Mutating a nanobody against a ribbon-helix-helix antitoxin

The site is a mostly helical surface where methionines, leucines and aromatic rings lie among acids, lysines and an arginine. A binder has to cover this mixed chemistry while paying for any charge it takes out of water. The target is a ribbon-helix-helix domain protein from Peptoniphilaceae, the antitoxin component of a toxin-antitoxin system, and the binder is a 120-residue nanobody.

Target sequence: MDKEKTIDIIAKDMSISKEDAQRMYENIGSFSDILKKAVVGYFNGERKNYSYKGVSIKDIMEKENASYLNAIFSMDLLMKNPEILQFYDKFTFKKDRVIGKND

Starting nanobody: DVQLVESGGGLVQPGGSLRLSCAASGDSFSNLHFGWYRQAPGKQRELVATIRFFGFSLYADSVKGRFTISRDNAKNTVYLQMNSLRPEDTAVYYCNAIRDNRNGVTERYWGQGTLVTVSS

Computed backbone of the complex, before any changes:
């Protein structure tokens, strides 16, 4: 029952099919502990601004024009594919790191 | 298992336009996240644009406003529309797909690339 309600909320929040929302629900099992806490908090009415490597949920919401819940899923993708940090950390990484590297 | 084939590269003058295509075949297309990467000779591969399975597109600052990534789930194809091309856009462009629903294991798939040359 809680699974079905969660899938319905994901589908409504992101304006996607229940089939797609079910695939997203299944991905929660692979989330880091911090992101699992973010999901639990969301369903309890919390909106804590967790961060990963300087990129916060709020940063993702603004950059992608995404809901808090959608941004949690985006942060999971970011954690699993850290090259995407380039889009959020561009002003610090590209300018500072390129100058200081050995080629 | 997913196979990606890029096409649409070529020689174009500065200020011109190209549209790259990435045809995907194999397992389900709709649960994949896609990206376009590029690599100029002697340089590190860089991420140019991404499009999420259910969400929005992101762009490197160097291409924002000039490039548009899109996907057509009915045709199993991802596109990169490149406008106002500059010589610094010259590179081999690679399509990449990511499947992220295997208990924390991310699967990555790469195409063979398509060459874009921007030159007078």
């Amino acid at each position: 029952m809680d699974k079905e309600k969660t899938i319905d909320i994901i589908a409504k929040d992101m304006s996607i099919s229940k089939e797609d929302a079910q695939r997203m629900y299944e991905n929660i099992g692979s989330f880091s502990d911090i992101l699992k806490k973010a999901v639990v908090g969301y369903f309890n009415g919390e909106r804590k601004n967790y961060s990963y490597k300087g990129v916060s949920i709020k940063d993702i919401m603004e950059k992608e024009n995404a809901s808090y819940l959608n941004a949690i899923f985006s942060m999971d993708l970011l954690m699993k594919n850290p090259e995407i940090l380039q889009f959020y950390d561009k002003f610090t990484f590209k300018k500072d790191r390129v100058i200081g590297k050995n080629d | 298992d997913v196979q990606l084939v890029e096409s649409g590269g070529g020689l174009v003058q500065p200020g011109g336009s190209l549209r790259l295509s990435c045809a995907a075949s194999g397992d389900s297309f709709s649960n994949l996240h896609f990206g376009w990467y590029r690599q100029a000779p002697g340089k590190q591969r860089e991420l140019v644009a991404t499009i999420r399975f259910f969400g929005f597109s992101l762009y490197a600052d160097s291409v924002k406003g000039r490039f548009t990534i899109s996907r057509d789930n009915a045709k199993n194809t991802v596109y990169l529309q490149m406008n106002s091309l500059r010589p610094e856009d010259t590179a081999v462009y690679y399509c990449n797909a990511i499947r992220d629903n295997r208990n924390g294991v991310t699967e990555r798939y790469w195409g063979q690339g398509t060459l874009v040359t921007v030159s007078s």

All structures and outcomes here are model predictions, and none is an experimental measurement. Residues are numbered sequentially along each chain, without an antibody scheme. Mutations are always in the binder, and each mutant is compared with the parent, the best design so far.

So, the S30A+R52E mutant versus the parent: it is predicted to bind more weakly. In the parent, CDR1 S30 hydrogen-bonds to target R23, while CDR2 R52 forms a salt bridge with target E64, hydrogen-bonds to N70 and lies against S74 and L77. The mutant cannot be placed reliably on the target. An acid near target E64 may be repelled, but the two mutations are not separated. Both are dropped.

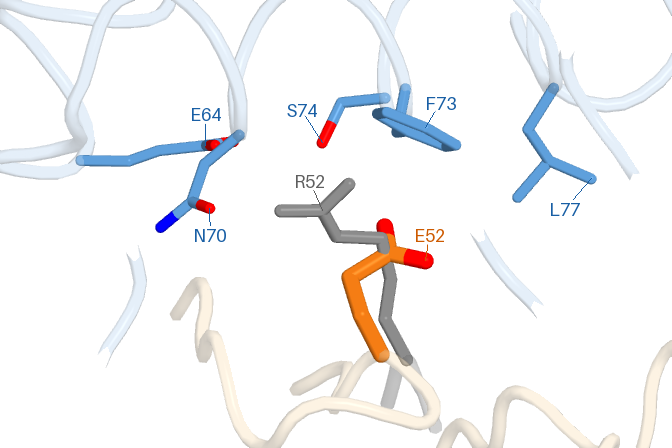
R52E, with the old side chain in gray, the new one in orange, and target E64, N70, F73, S74 and L77 in blue. These views use one predicted model apiece and draw its polar contacts as dashes; the text counts only contacts that most of the models share.

Predicted binding after R108W is weaker. CDR3 R108 hydrogen-bonds to target N81 and pairs with target E83, and with tryptophan the model finds no dependable binding arrangement. Losing the charge pair is a plausible cause, and arginine stays.

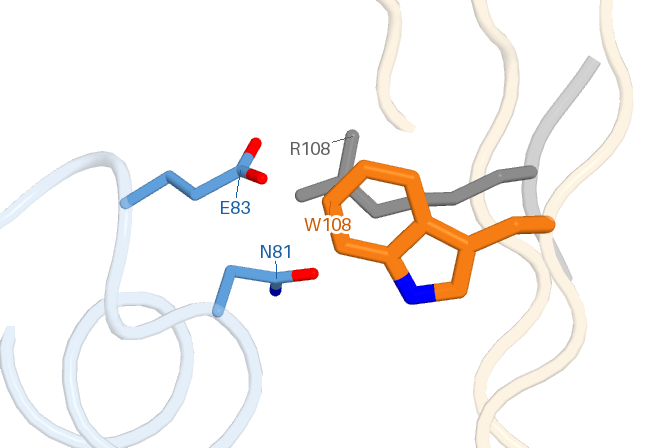
R108W beside target N81 and E83.

Status of N101Q: predicted affinity is about that of the parent. This CDR3 asparagine only grazes target N27, and the longer amide grazes target S30 instead. Neither seems to contribute much, and the parent stands.

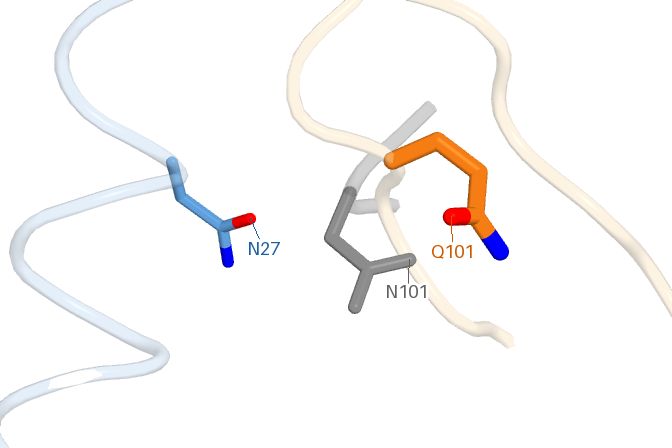
N101Q beside target N27.

Here is the call for F54W: predicted binding is up. In CDR2, phenylalanine rests against target M14, M24 and N70, and tryptophan keeps the two methionines. Their flexible, nonpolar side chains can mould around a broad ring, so the indole may cover them more fully, although no new partner appears in this model. The mutant becomes the parent.

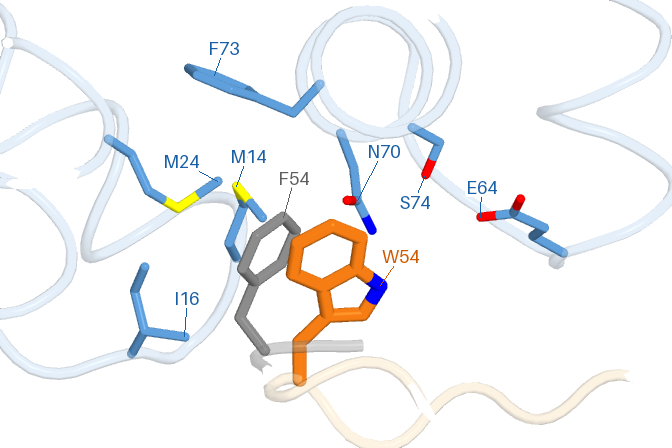
F54W among target M14, I16, M24, N70 and F73.

So, W54H versus the parent: the mutant is expected to bind more weakly. Histidine gives up target M14 and M24 and only skims I16 and N70. Binder R52 regains contacts with target N70 and S74, but that does not compensate. The smaller, more polar ring probably suits the methionines poorly, and W54 stays.

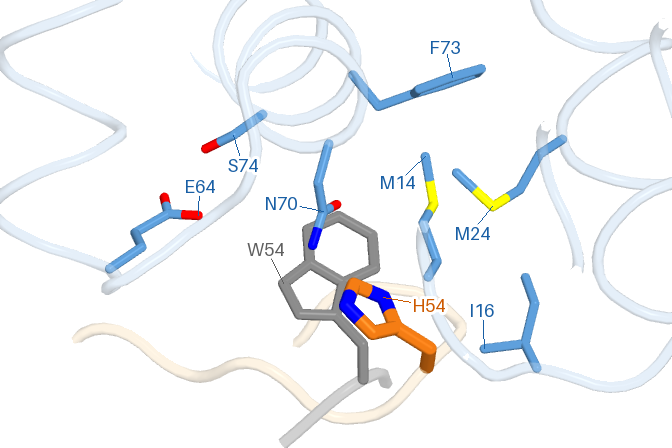
W54H among target M14, I16, M24, N70 and F73.

Modelled binding after N103Y is about the same. The CDR3 asparagine brushes target S30, and tyrosine finds no lasting partner, so the added ring appears to go unused. The parent is unchanged.

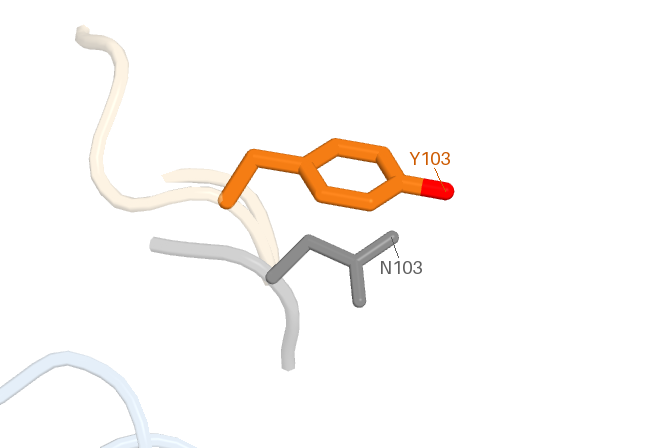
N103Y, with no target residue near enough to draw.

Status of I98Y+T106I: predicted affinity improves over the parent. Both positions are in CDR3. I98 sits against target N81, whereas tyrosine lightly reaches target L77, N81 and I84. T106 only skirts target K80 and N81, whereas isoleucine settles against K80, perhaps along its hydrocarbon stem. Binder W54 also gains target L77, and binder D100 gains target K80. Better nonpolar packing may explain the result, but neither mutation can be credited alone. Both carry forward.

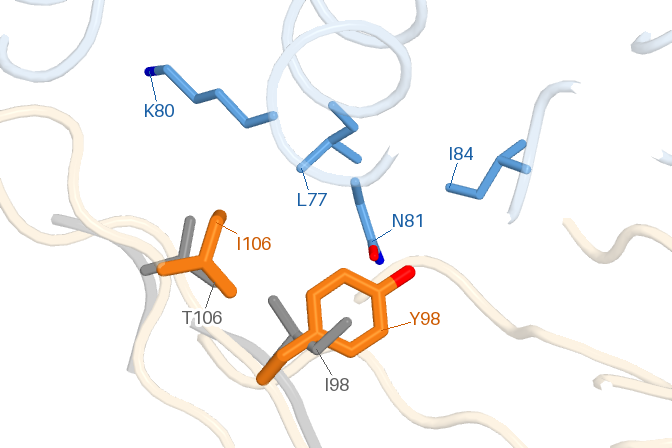
I98Y+T106I with target L77, K80, N81 and I84.

Here is the call for R102Q: computed binding is flat. The CDR3 arginine has marginal contact with target E26 and N27, and glutamine makes a hydrogen bond to E26. Meanwhile, target L77 trades binder W54 for binder Y98. A peripheral hydrogen bond may be worth little more than the bonds to water it replaces. R102 stays.

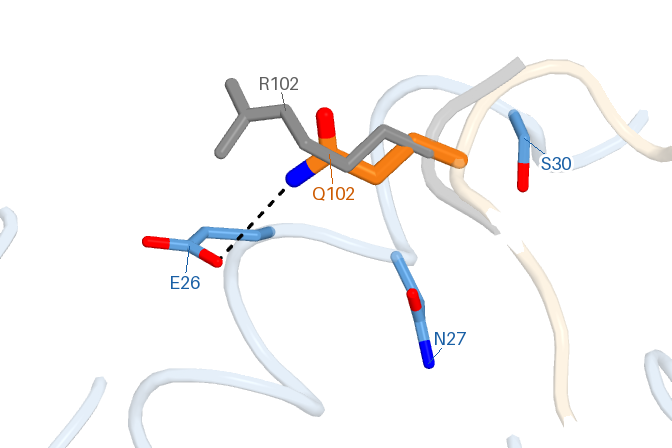
R102Q near target E26, N27 and S30.

So, G104S versus the parent: the mutant is predicted to bind less tightly. The CDR3 glycine lies just within reach of target S30 and K80. Serine presses against that S30, while binder F53 loses target D20. The loop may need glycine's small size or backbone freedom, so the added contact could come at a cost. G104 stays.

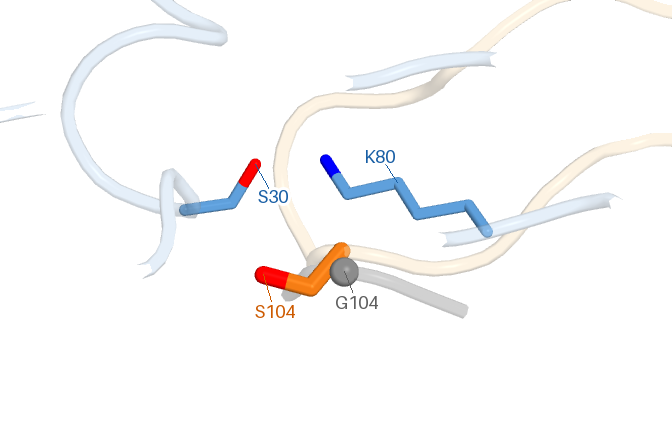
G104S near target S30 and K80.

Expected binding after Y98T+G104S is weaker. Of the tyrosine's light contacts, threonine keeps only target N81, and serine now hydrogen-bonds to the backbone of target S30. The framework gains contacts, binder L47 with target I84 and Q86 and binder D61 with target K63, without rescuing the mutant. Since G104S is unfavorable alone, the effect of Y98T is unresolved. Neither is kept.

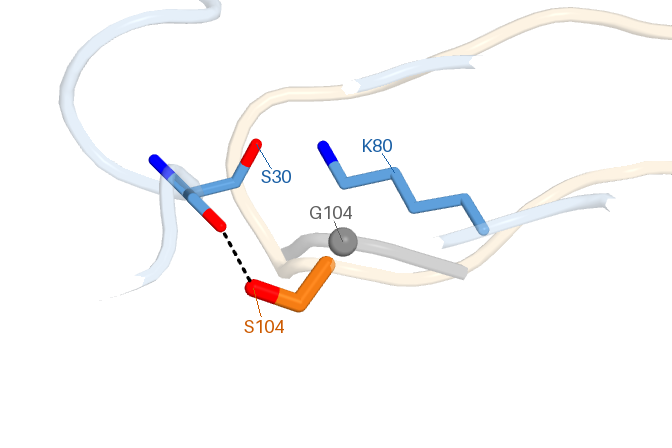
The G104S mutation of this pair, with target S30 and K80.

Status of S30G+W54T: predicted affinity falls below the parent's. Binder S30 only grazes target D20 here, and glycine makes a backbone hydrogen bond to target R23. W54 now spans target M14, M24, F73 and L77, of which threonine retains just M24, and binder L58 also loses target K63. Removing the indole is the likelier cause, in line with W54H, though the pair cannot prove it. The parent stands.

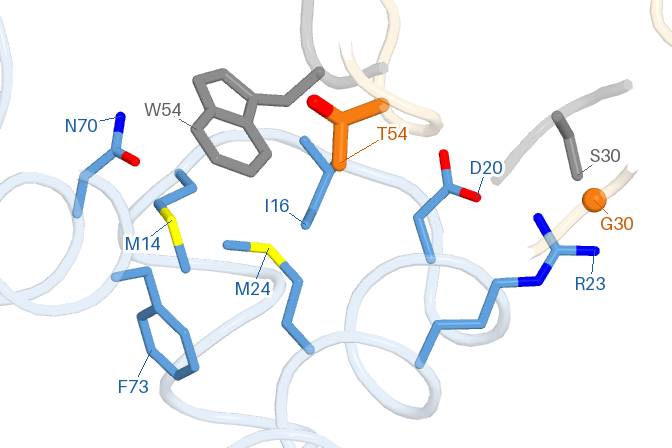
S30G+W54T with target M14, D20, R23, M24 and F73.

Here is the call for N103V: modelled binding is essentially flat. Valine, like asparagine, makes only glancing contact with target S30. Together with N103Y, this suggests a tolerant position at the edge of the interface. N103 stays.

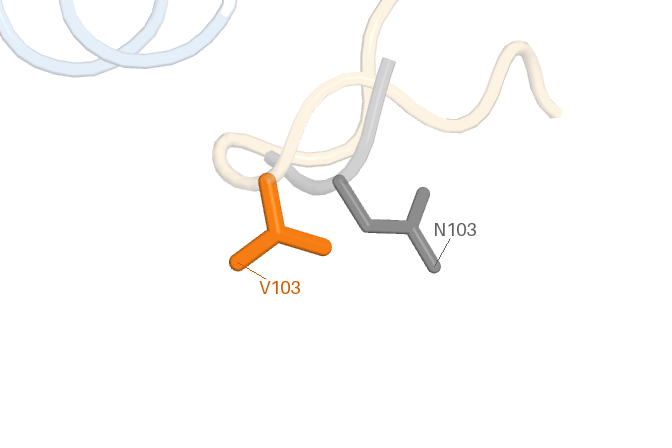
N103V, with no target residue close enough to show.

So, F53G versus the parent: the mutant is predicted to bind far more weakly. The CDR2 ring lies across target D20 and M24, and glycine holds no stable contact. The mutation probably uncovers part of the methionine patch and may also loosen the loop carrying W54. F53 stays.

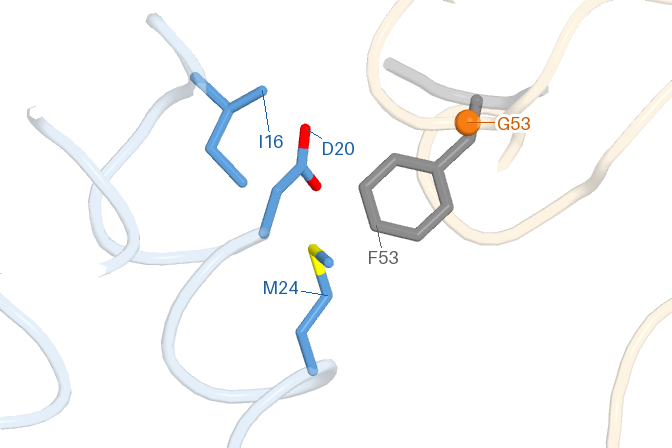
F53G near target I16, D20 and M24.

Computed binding after H33Y is much weaker. Either CDR1 ring meets target L77, but with tyrosine, binder T50 loses target F87, F53 loses target D20, and W54 loses target L77. The larger side chain seems to keep its own contact while displacing CDR2. H33 stays.

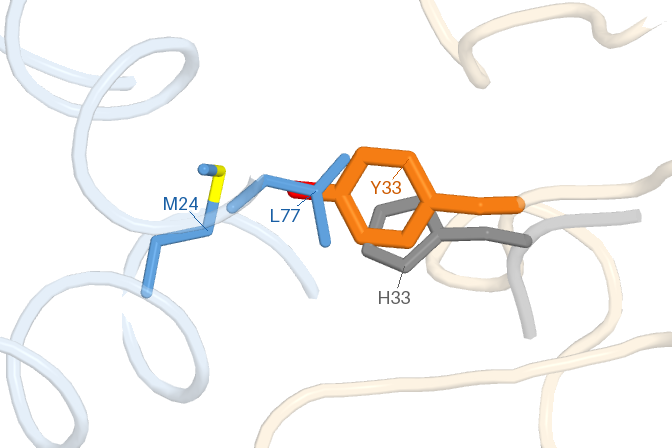
H33Y beside target M24 and L77.

Status of S28R: predicted affinity stays near the parent's. The CDR1 serine has no persistent partner, while arginine lies against target E19 and forms salt bridges with E19 and D20. These contacts do not explain the unchanged result, though exposed ion pairs often yield little net energy. The mutation is not kept.

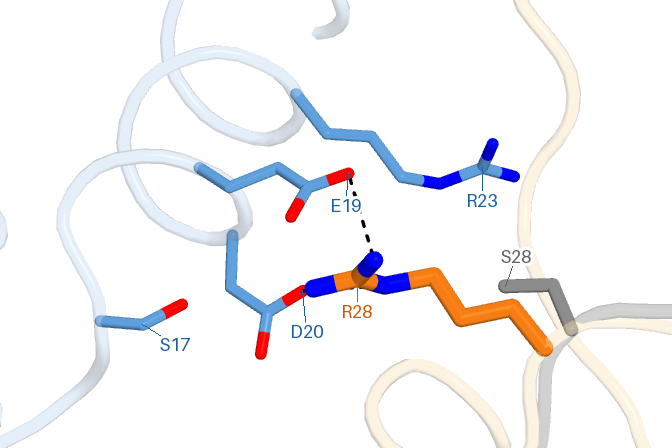
S28R near target S17, E19, D20 and R23.

Here is the call for R52F: predicted binding is up by a large margin. Arginine pairs with target E64 and leans on L77. Phenylalanine gives up the salt bridge and fits against target S74 and L77. Binder L47 and T50 gain target I84, and binder S30 hydrogen-bonds to target R23, while binder N31, T50 and L58 lose target R23, F87 and K63, respectively. This spot apparently suits a nonpolar ring better than a charge that is costly to take out of water. The mutant becomes the parent.

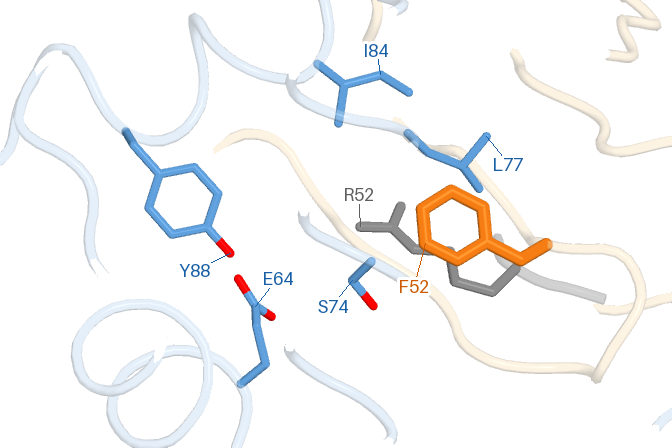
R52F among target E64, S74, L77, I84 and Y88.

So, F52L versus the parent: the mutant is expected to bind far more weakly. Leucine keeps target L77 but loses S74. Binder L47 and T50 both lose target I84, L47 also loses target E83, and binder K64 approaches the like charge of target K63. Being nonpolar seems insufficient here, and the ring's reach and flat shape probably matter. F52 stays.

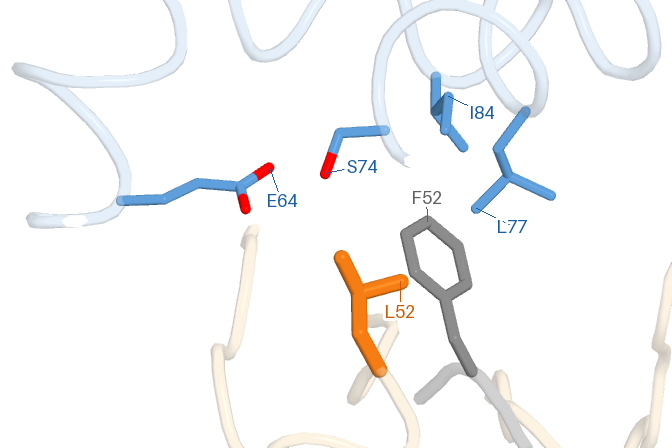
F52L among target E64, S74, L77 and I84.

Predicted binding after D100E is weaker. CDR3 D100 hydrogen-bonds to target S30 and pairs with target K80, despite the nearby acid of target D76. Glutamate keeps both charge interactions and adds packing against target L77 and K80, but loses the hydrogen bond. The shorter side chain may position its carboxylate better, and D100 stays.

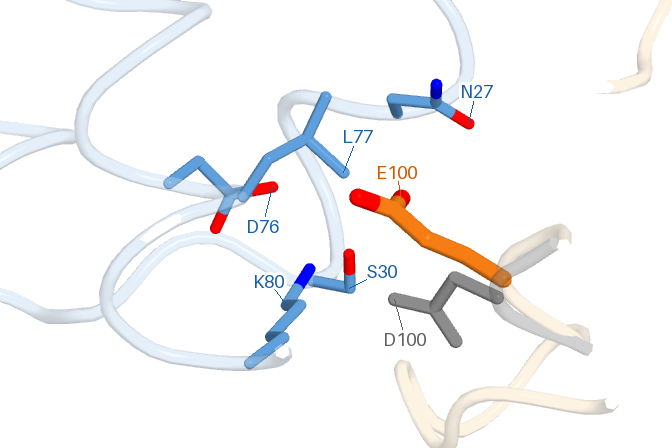
D100E among target N27, S30, D76, L77 and K80.

The best design overall carries R52F+F54W+I98Y+T106I. It is predicted to bind far better than the starting nanobody, and its interface is modelled with confidence.

Final sequence: DVQLVESGGGLVQPGGSLRLSCAASGDSFSNLHFGWYRQAPGKQRELVATIFFWGFSLYADSVKGRFTISRDNAKNTVYLQMNSLRPEDTAVYYCNAYRDNRNGVIERYWGQGTLVTVSS

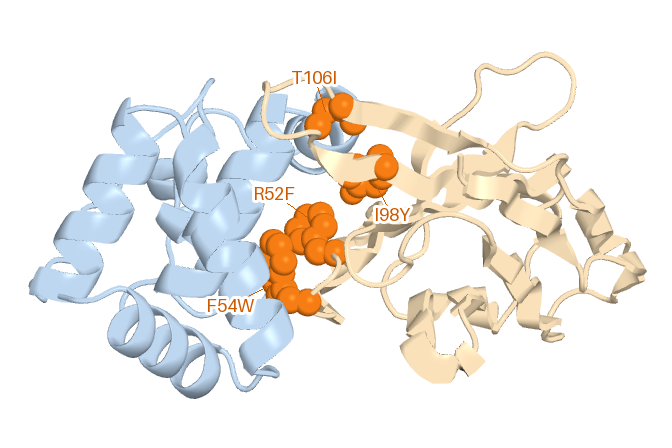
The final complex, with the target in pale blue, the binder in pale orange and the side chains that differ from the start as orange spheres.

The predictions favor, above all, an aromatic run in CDR2. That means phenylalanine at 52 against target S74 and L77, phenylalanine at 53 over target D20, R23 and M24, and tryptophan at 54 among target M14, I16, M24, F73 and L77, with a hydrogen bond to N70. Beside them, histidine suits binder position 33 much better than tyrosine. Framework L47, T50, L58 and A60 cover the patch around target I84 and F87, though no mutant tests them.

In CDR3, the predictions favor Y98 and I106 as a pair near target N81 and K80, the short acid at 100 for target S30 and K80, glycine at 104, and arginine at 108 for target N81 and E83. Binder positions 28, 101, 102 and 103 are indifferent to the mutations tried. The models argue against shrinking the CDR2 rings, crowding position 33, or counting on an extra salt bridge or hydrogen bond at the rim to improve the design.